# Residue Changes in a Minibinder Against Carbamoyl-Phosphate Synthase

The target is carbamoyl-phosphate synthase (glutamine-hydrolyzing) from Eubacteriales; the sequence shown may be one domain of it.

Target: MGIAKTFPDALYKGIIATGIKLPKKGGAILMTVRDTDKPELIQLAEEFEKLGFELYATGKTANMLNNQGIATNAVKKIGEGEPNLLDLIESGKISLIINTPTKGRKPERDGFKIRRKAVEMSIPCLTSLDTARAVLECIKLGKNEKDLGVLDLSVFNN

Starting binder: DENLSDERIEELASEFIEIFIRYKKSGGKLSRRKIRREMKEVAKRYGRYGKIFFNFFEDMLPYVQ

Predicted structure:
């Protein structure tokens, strides 16, 4: 599925408006997605790896990605002992989180804990693969920190 | 398939940016639920591109201090 050429540029303006920083190359991405999203995640993870990101994922997701030849570090879910994904988020190592919600009381509670920790650590947490794909396209365009600072943010604040 | 013109994509971005900046300037005092609804109504006019903007900006609402 294609994305119009100008859409990443338009989303980039939106990212600037939020004040959230895109992850730099060489950072780490934590992925924990529902089962139905796992096949689509393969393409995203491969592209992140090619851009130089270190990948982390929970058990089933990590196994799937490694079986596809995408080097991925496994991390424990909440309640599976330590260190788990919350410890990893607190470590400051993670630059971006992709967490698509799973139905059910326990998975929803765990998702809230992840997103809350992400806010506390000022780490962007994306909850859909469409959003993650769009952010990846912004990163791929090679937008640099100079472009991020070209717009006068006082215009948006007025 | 409904592709949007470049002009329509720029309008989409401008509408979302205006809503988010208004929320941000309020220091999060405006109702997040009302802001989400406002963004959802904008998104409906722009098809799948609107949905992507909605999902992104909805994810970013909790980061406003």
């Amino acid at each position: 599925m294609g994305i119009a050429k100008t859409f990443p540029d338009a989303l980039y303006k939106g990212i600037i408006a939020t004040g959230i920083k895109l992850p730099k190359k060489g950072g780490a991405i934590l992925m924990t997605v529902r089962d139905t999203d796992k096949p689509e995640l393969i393409q995203l993870a491969e592209e992140f790896e090619k851009l130089g990101f270190e990948l982390y994922a929970t058990g089933k997701t990590a196994n799937m990605l490694n079986n596809q030849g995408i080097a991925t570090n496994a991390v424990k879910k909440i309640g599976e002992g330590e260190p788990n994904l919350l410890d990893l988020i607190e470590s400051g190592k993670i630059s971006l989180i992709i967490n698509t919600p799973t139905k059910g009381r326990k998975p929803e509670r765990d998702g809230f804990k992840i997103r809350r920790k992400a806010v506390e650590m000022s780490i962007p947490c994306l909850t859909s693969l469409d959003t993650a794909r769009a952010v990846l396209e912004c990163i791929k365009l090679g937008k640099n920190e100079k472009d991020l600072g070209v717009l006068d943010l006082s215009v948006f604040n007025n | 398939d409904e592709n949007l013109s470049d002009e329509r994509i720029e309008e989409l971005a401008s509408e979302f940016i205006e809503i988010f900046i208004r929320y941000k300037k309020s220091g999060g005092k405006l109702s997040r639920r009302k802001i989400r609804r406002e963004m959802k109504e904008v998104a409906k006019r722009y098809g799948r591109y609107g949905k992507i903007f909605f999902n992104f900006f909805e994810d970013m609402l909790p980061y406003v201090q």

Structures and binding outcomes alike are computed, the outcomes by scoring modelled interfaces; none is measured.

## Phe53→Trp + Asp59→Tyr

Both positions lie on the binder's third helix. In the starting design, the first incumbent, Phe53 packs against Phe7, Ala10 and Leu11 of the target, while Asp59 hydrogen-bonds to Thr127, both side chain and backbone. The interaction made by the double mutant is predicted to lose strength against the incumbent, which stays in place. Trp53 keeps its predecessor's contacts and adds Gly14, but Tyr59 turns to the target's Arg115. The loss of the Thr127 hydrogen bonds is a likely contributor.

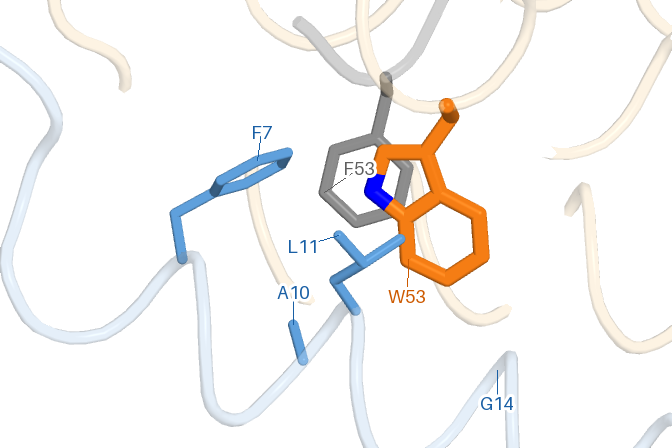
Phe53→Trp beside target residues Phe7, Ala10, Leu11 and Gly14, with the old side chain in gray, the new one in orange and the target's residues in blue. Throughout, dashed lines are the polar contacts of just the one model drawn; the text counts only contacts that most of the models share.

## Met60→Gln + Tyr63→Leu

Met60, late in the third helix, packs on the target's Thr18 and Ile20. Tyr63, in the loop that follows, lies across a patch from Ile20 to Pro124 and hydrogen-bonds to the backbone of Ile123 and Cys125. Swapped into the incumbent, this pair of changes is predicted to impair binding, and it is not kept. Gln60 retains only Ile20, and Leu63 moves to Phe112, Arg115 and Arg116. Leucine's side chain cannot hydrogen-bond, which probably costs the binder its hold on the 123–125 loop.

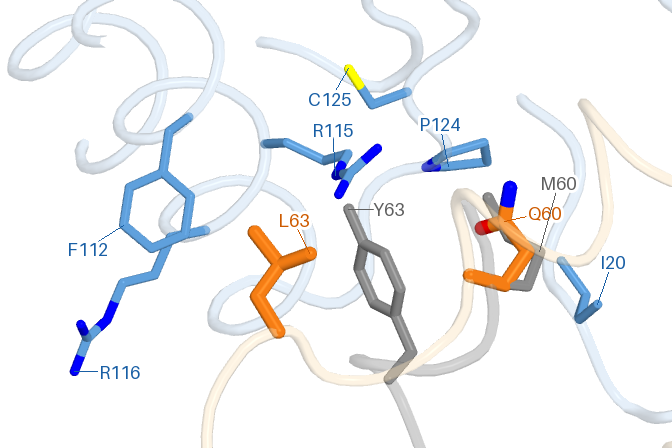
Tyr63→Leu and Met60→Gln, with the old binder laid onto the new pose, near target residues Ile20, Phe112, Arg115, Arg116, Pro124 and Cys125.

## Met60→Tyr + Pro62→Asp

Met60 again starts from its packing on Thr18 and Ile20 of the target; Pro62, in the terminal loop, makes only slight contact with Val119. Binding is predicted to get worse with these two changes, so the incumbent stands. Tyr60 exchanges Thr18 for Pro124, and Asp62 forms a salt bridge with the target's Arg115. With a favorable charge pair gained, the contacts do not explain the decline.

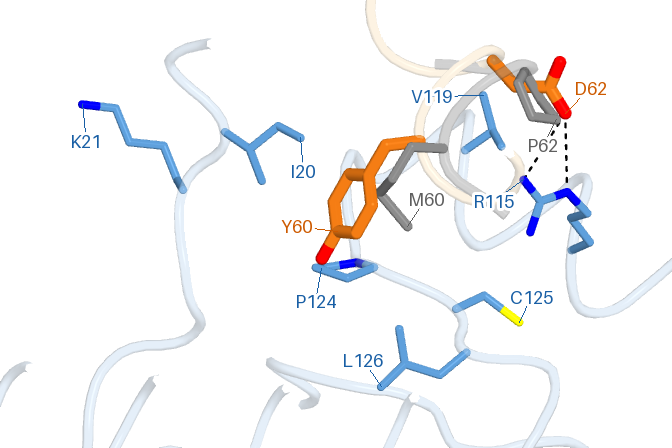
Met60→Tyr and Pro62→Asp near target residues Ile20, Lys21, Arg115, Val119, Pro124, Cys125 and Leu126.

## Lys25→Leu + Phe53→Val

Lys25, at the end of the first helix, hydrogen-bonds to the backbone of the target's Asn158. Phe53 occupies its usual place against Phe7, Ala10 and Leu11. Relative to the incumbent, this mutant is predicted to have a weakened association with the target and is set aside. Leu25 finds no lasting partner, and Val53 touches only Phe7. The shorter valine side chain probably leaves Ala10 and Leu11 uncovered, though the loss at position 25 may matter too.

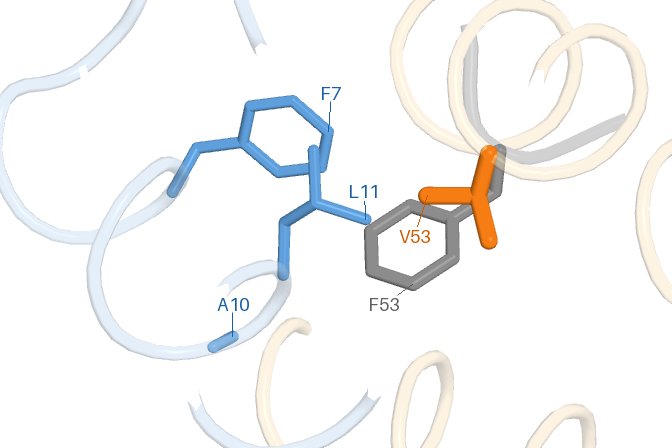
Phe53→Val beside target residues Phe7, Ala10 and Leu11.

## Phe56→Gln + Phe57→Tyr

These neighbors sit on the third helix. Phe56 fills a largely hydrophobic pocket formed by the target's Leu11, Ile15, Thr18, Thr131 and Val135; Phe57 rests on Gly14 and Thr18. The interaction made by this mutant is predicted to lose a great deal of strength against the incumbent, which remains. The model no longer settles on a trustworthy placement of the binder, so no new contacts can be read. A polar glutamine is probably a poor filling for the pocket, but the two changes are not separated.

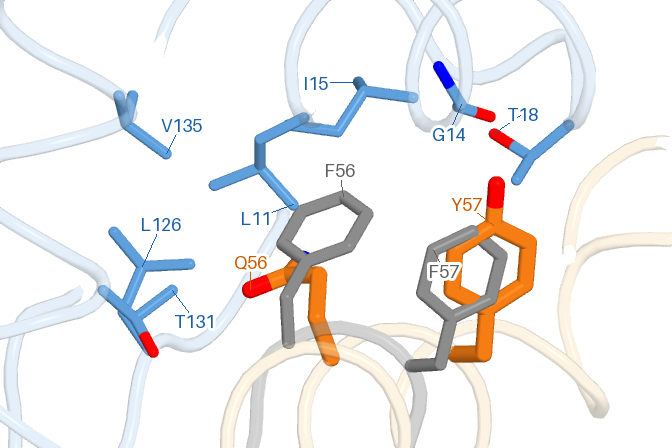
Phe56→Gln and Phe57→Tyr near target residues Leu11, Gly14, Ile15, Thr18, Leu126, Thr131 and Val135.

## Tyr49→Val + Phe53→Trp

Tyr49, early in the third helix, packs on Ala4 and Phe7 of the target and hydrogen-bonds to the backbone of Ala4. Phe53 packs one turn further along. Swapped into the incumbent, the two changes are predicted to impair binding and are dropped. Val49 keeps Phe7 alone, while Trp53 holds the same three residues as phenylalanine did. Valine cannot replace the tyrosine's hydrogen bond, a plausible part of the loss.

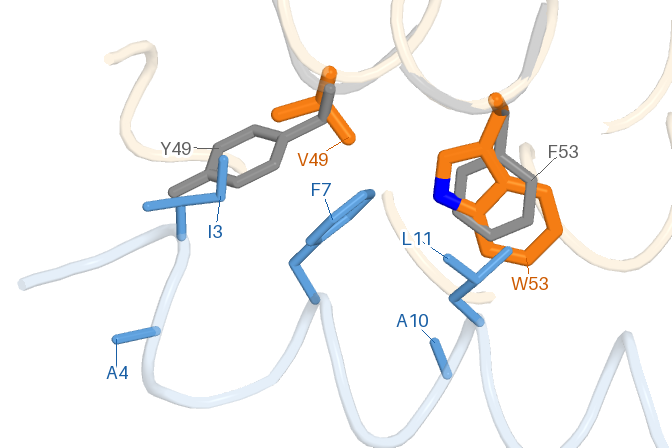
Phe53→Trp and Tyr49→Val near target residues Ile3, Ala4, Phe7, Ala10 and Leu11.

## Phe56→Ala + Pro62→Leu

Here the pocket-filling Phe56 is cut back to a methyl group, and Pro62 in the loop, with its faint contact to Val119, becomes leucine. Binding is predicted to get worse, leaving the incumbent unchanged. Ala56 reaches only Thr131 of the target, whereas Leu62 gains packing on Arg115. The small alanine probably leaves much of the pocket empty.

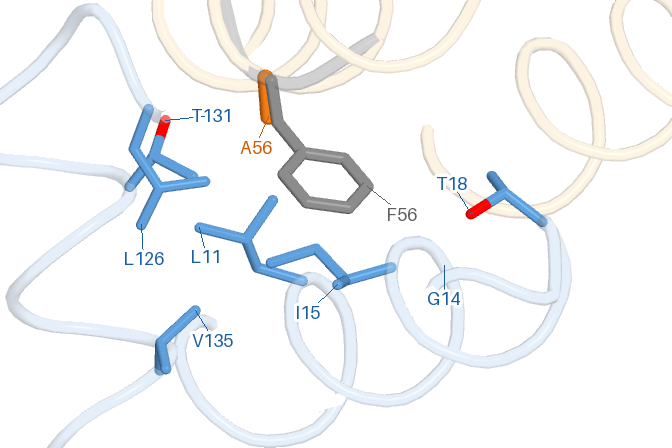
Phe56→Ala near target residues Leu11, Gly14, Ile15, Thr18, Leu126, Thr131 and Val135.

## Lys25→Met + Phe53→Trp

Lys25 contributes its hydrogen bond to the backbone of the target's Asn158, and Phe53 its packing on Phe7, Ala10 and Leu11. Relative to the incumbent, the mutant is predicted to show a weakened association with the target, and it goes no further. Met25 holds no steady contact; Trp53 keeps the old three. Methionine carries no charge and cannot reproduce the lysine's hydrogen bond, which may account for part of the drop.

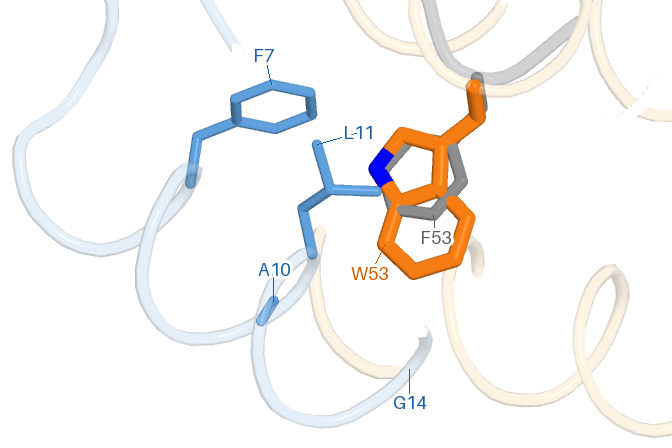
Phe53→Trp, as modelled alongside Lys25→Met, with target residues Phe7, Ala10, Leu11 and Gly14.

## Lys25→Ser + Phe53→Trp

The same two positions change again, this time with a short polar residue replacing Lys25 and its Asn158 contact. The interaction made by this mutant is predicted to be weaker than the incumbent's, so the design does not change. Ser25 has no steady partner on the target, and Trp53 once more packs on Phe7, Ala10 and Leu11. Serine is probably too short to reach where lysine did.

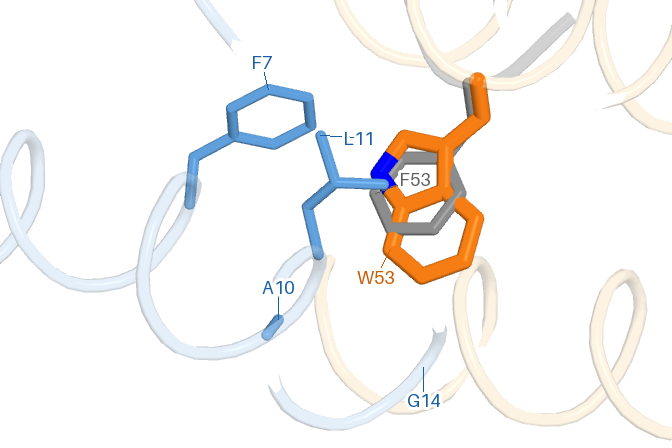
Phe53→Trp, as modelled alongside Lys25→Ser, with target residues Phe7, Ala10, Leu11 and Gly14.

## Phe53→Trp + Phe57→Ser

Phe53 and Phe57, one turn apart on the third helix, pack on neighboring parts of the target: Phe7, Ala10 and Leu11 for the first, Gly14 and Thr18 for the second. Swapped into the incumbent, the pair is predicted to impair binding and is not retained. Trp53 extends to Gly14, but Ser57 loses steady contact altogether. Replacing a large aromatic ring with a small polar side chain likely sacrifices packing here.

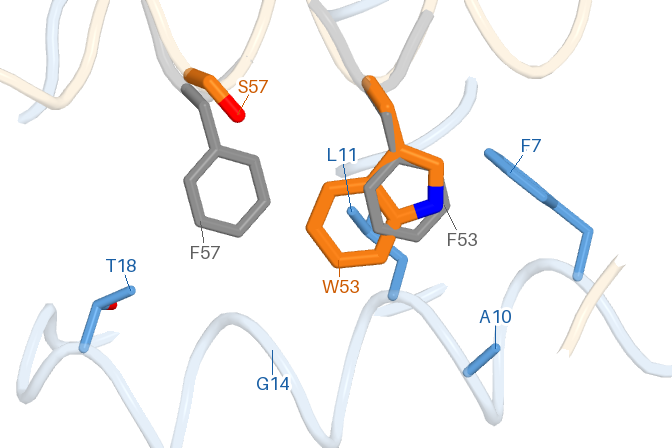
Phe53→Trp and Phe57→Ser near target residues Phe7, Ala10, Leu11, Gly14 and Thr18.

## Ala13→Tyr + Ile21→Asp + Arg48→Lys + Phe56→Tyr

On the first helix, Ala13 packs on the target's Ala10 and Ile21 on Phe156. On the third, Arg48 packs on Met1 and Phe56 fills its pocket. Binding is predicted to get worse with all four changes, and the incumbent holds. Tyr13 adds Lys13 of the target, and Tyr56 gains a hydrogen bond to Thr18 while keeping most of its packing. Asp21 and Lys48, however, lose their contacts. A charged aspartate is an unlikely partner for Phe156, though no single change can be blamed.

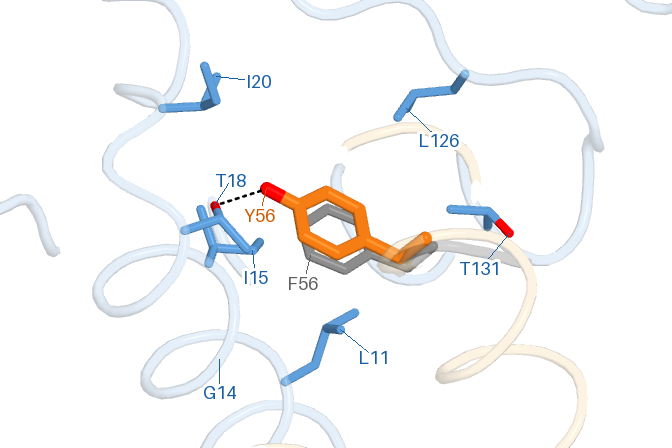
Phe56→Tyr near target residues Leu11, Gly14, Ile15, Thr18, Ile20, Leu126 and Thr131.

## Phe56→Arg + Asp59→Thr

This mutant alters the pocket-filling Phe56 and the Asp59 that hydrogen-bonds to Thr127 of the target. Relative to the incumbent, it is predicted to have a much weakened association, and it is discarded. No reliable placement emerges from the model, so new contacts cannot be assigned. A positive charge probably suits the hydrophobic pocket badly; the share due to Asp59→Thr is unknown.

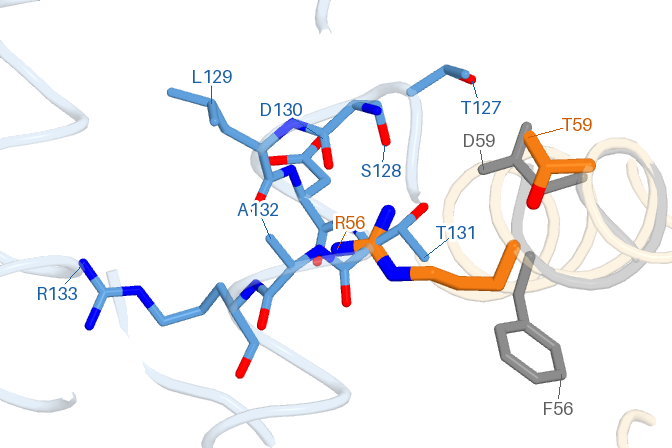
Phe56→Arg and Asp59→Thr, with the mutant laid onto the earlier design's pose, near target residues Thr127, Ser128, Leu129, Asp130, Thr131, Ala132 and Arg133.

## Asp6→His + Lys24→Trp + Lys25→Tyr + Asp59→Trp

Three changes fall on the first helix: Asp6 hydrogen-bonds to the target's Thr6, Lys24 skims Ala17, Thr18 and Gly19, and Lys25 bonds to the Asn158 backbone. The fourth replaces Asp59 and its Thr127 hydrogen bonds. The interaction made by this mutant is predicted to be far weaker than the incumbent's, which carries on. Again the model gives no dependable pose. Several polar contacts are put at risk together, and the result cannot be divided among them.

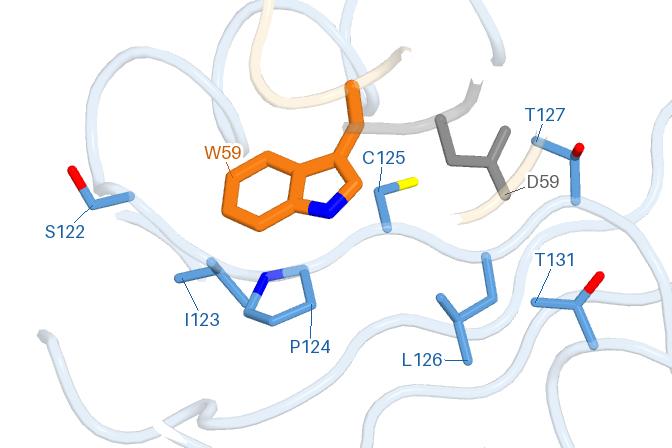
Asp59→Trp near target residues Ser122, Ile123, Pro124, Cys125, Leu126, Thr127 and Thr131.

## Ile17→Asn

Ile17, in the middle of the first helix, packs on Lys13, Gly14 and Ala17 of the target. Swapped into the incumbent, this single change is predicted to impair binding, and isoleucine stays. Asn17 lies near the same three residues but makes only weak contact. A polar side chain probably packs less well than isoleucine on this surface.

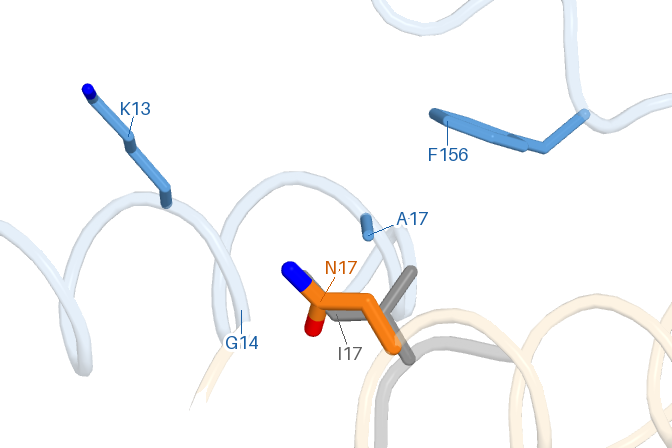
Ile17→Asn near target residues Lys13, Gly14, Ala17 and Phe156.

## Ile21→Asn + Met60→Gln

Ile21 packs on the target's Phe156 from the first helix, and Met60 on Thr18 and Ile20 from the third. With both changed, binding is predicted to get better, and the double mutant becomes the incumbent. Asn21 hydrogen-bonds to the backbone of Ala17 and packs on Thr18; Gln60 keeps Ile20 and hydrogen-bonds to the backbone of Cys125. These new polar contacts probably outweigh the lost packing, but the two changes are not tested apart.

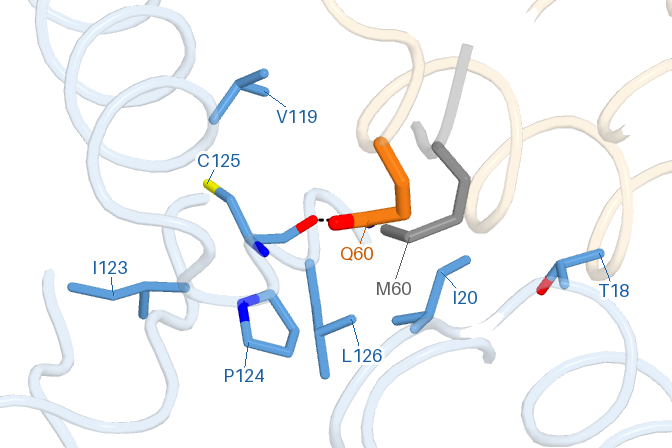
Met60→Gln near target residues Thr18, Ile20, Val119, Ile123, Pro124, Cys125 and Leu126.

## Ile52→Val + Gln60→Met

Ile52, on the third helix, packs on the target's Phe7. Gln60 is the newly adopted residue, bonded to the Cys125 backbone. Relative to the new incumbent, this mutant is predicted to have a weakened association with the target, so Ile52 and Gln60 remain. Val52 still meets Phe7, and Met60 returns to Thr18 and Ile20. Methionine gives up the Cys125 hydrogen bond, and Asn21 loses its contacts as well, which together may explain the decline.

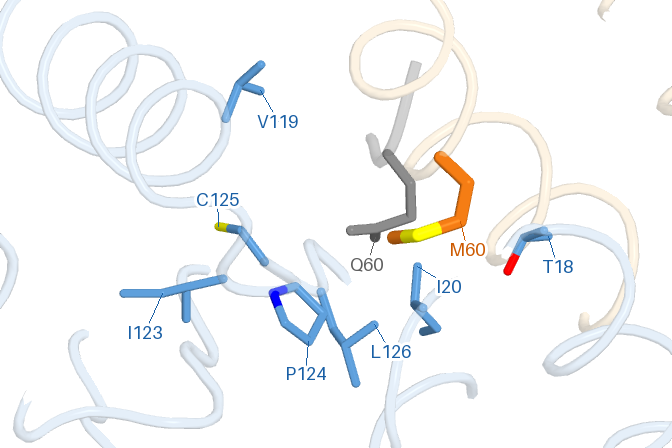
Gln60→Met near target residues Thr18, Ile20, Val119, Ile123, Pro124, Cys125 and Leu126.

## Ile9→Leu

Ile9, near the start of the first helix, packs on the target's Phe7. The interaction made by this single mutant is predicted to gain strength over the incumbent, and Leu9 is carried forward. It packs on Thr6 and Ala10 as well as Phe7. Leucine is the same size as isoleucine but differently branched, and that shape probably allows the broader contact.

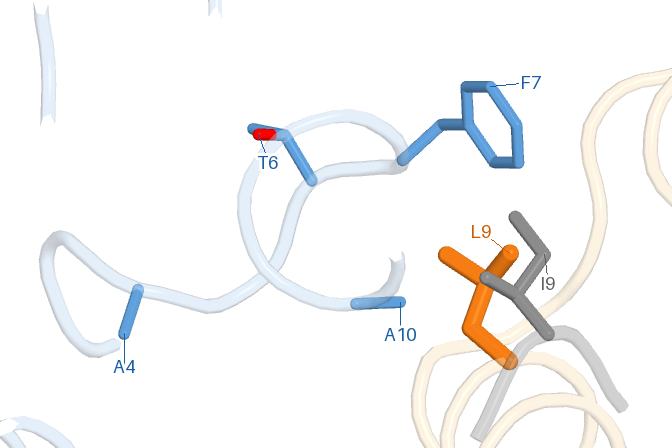
Ile9→Leu near target residues Ala4, Thr6, Phe7 and Ala10.

## Asn55→His

Asn55, on the third helix, sits at the edge of the interface, with marginal contact to Ser128 and Thr131 of the target. Swapped into the incumbent, histidine is predicted to leave binding about the same, and asparagine is kept. His55 has only a marginal contact with Thr131. A position that contributes so little probably has little to lose.

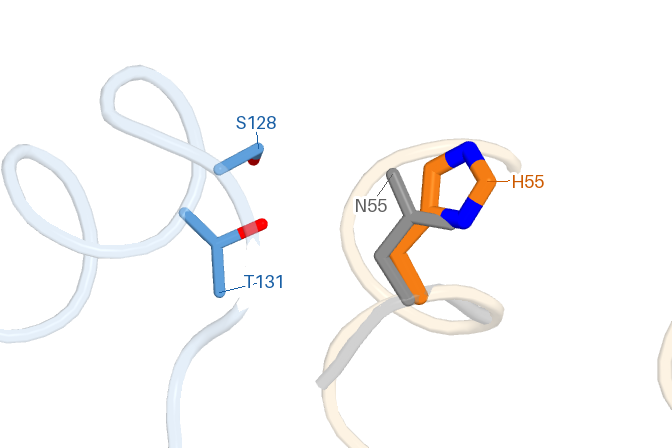
Asn55→His near target residues Ser128 and Thr131.

## Asp6→Pro + Glu10→Thr + Tyr49→Lys + Phe53→Met

In the incumbent, Asp6 has slight contact with the target's Lys5, and Glu10 forms a salt bridge with Lys13. Tyr49 now packs only on Phe7, and Phe53 on Phe7, Ala10 and Leu11. Binding is predicted to get better with the four changes together, and all are adopted. Pro6 packs on Lys5; Thr10 packs on Met1 and hydrogen-bonds to the Ala4 backbone. Lys49 and Met53 keep their predecessors' contacts, while the unchanged Arg48 gains a salt bridge with Asp130. These gains may outweigh the lost Glu10 salt bridge, but no one change earns the credit.

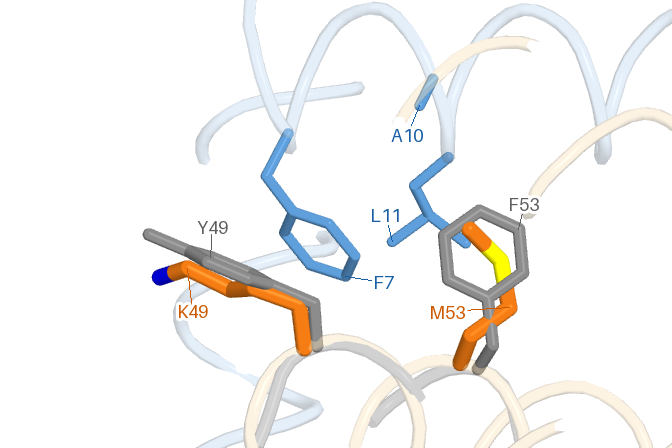
Phe53→Met and Tyr49→Lys near target residues Phe7, Ala10 and Leu11.

## The Final Design

The last mutant is the overall best, and its binding is predicted to be far stronger than the starting design's.

Final binder: DENLSPERLTELASEFIEIFNRYKKSGGKLSRRKIRREMKEVAKRYGRKGKIMFNFFEDQLPYVQ

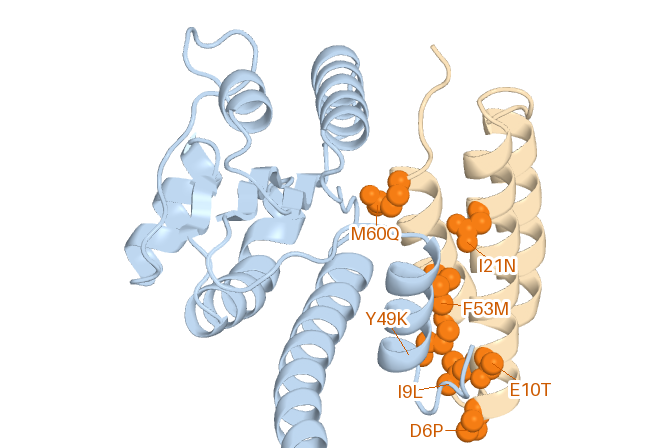
The whole final complex, with the target in pale blue, the binder in pale orange and the side chains that differ from the start shown as orange spheres.

## What This Target Wants from a Binder

The predictions favor a hydrophobic seam along the binder's first and third helices. Phe56 is its center, buried among Leu11, Ile15, Thr131 and Val135 of the target; glutamine, alanine, arginine and tyrosine all accompany losses there, though always with other changes. Phe57 also looks worth keeping. Position 17 calls for a hydrophobic side chain, since asparagine alone weakens predicted binding, and position 9 favors leucine over isoleucine, also on the evidence of a single change.

Position 53 needs a side chain long enough to cover Phe7, Ala10 and Leu11. Methionine belongs to the best design, whereas tryptophan and valine appear only in weaker mutants, never alone.

Around this seam, the predictions favor polar side chains that reach the target's backbone: Asn21 to Ala17, Gln60 to Cys125 and Thr10 to Ala4. Gln60 also appears in a losing pair with Tyr63→Leu, which makes Tyr63 the safer choice without proving its worth. Asp59, bonded to Thr127, is best left alone, as every replacement coincides with a loss. Arg48 can pair with the target's Asp130.

The evidence is thinner at Lys25: all its replacements sit in weaker mutants, yet it has no listed contact in the final design. Position 55 appears tolerant. Above all, the predictions advise against placing polar or charged groups in the Phe56 pocket, or trimming the side chains that fill the seam.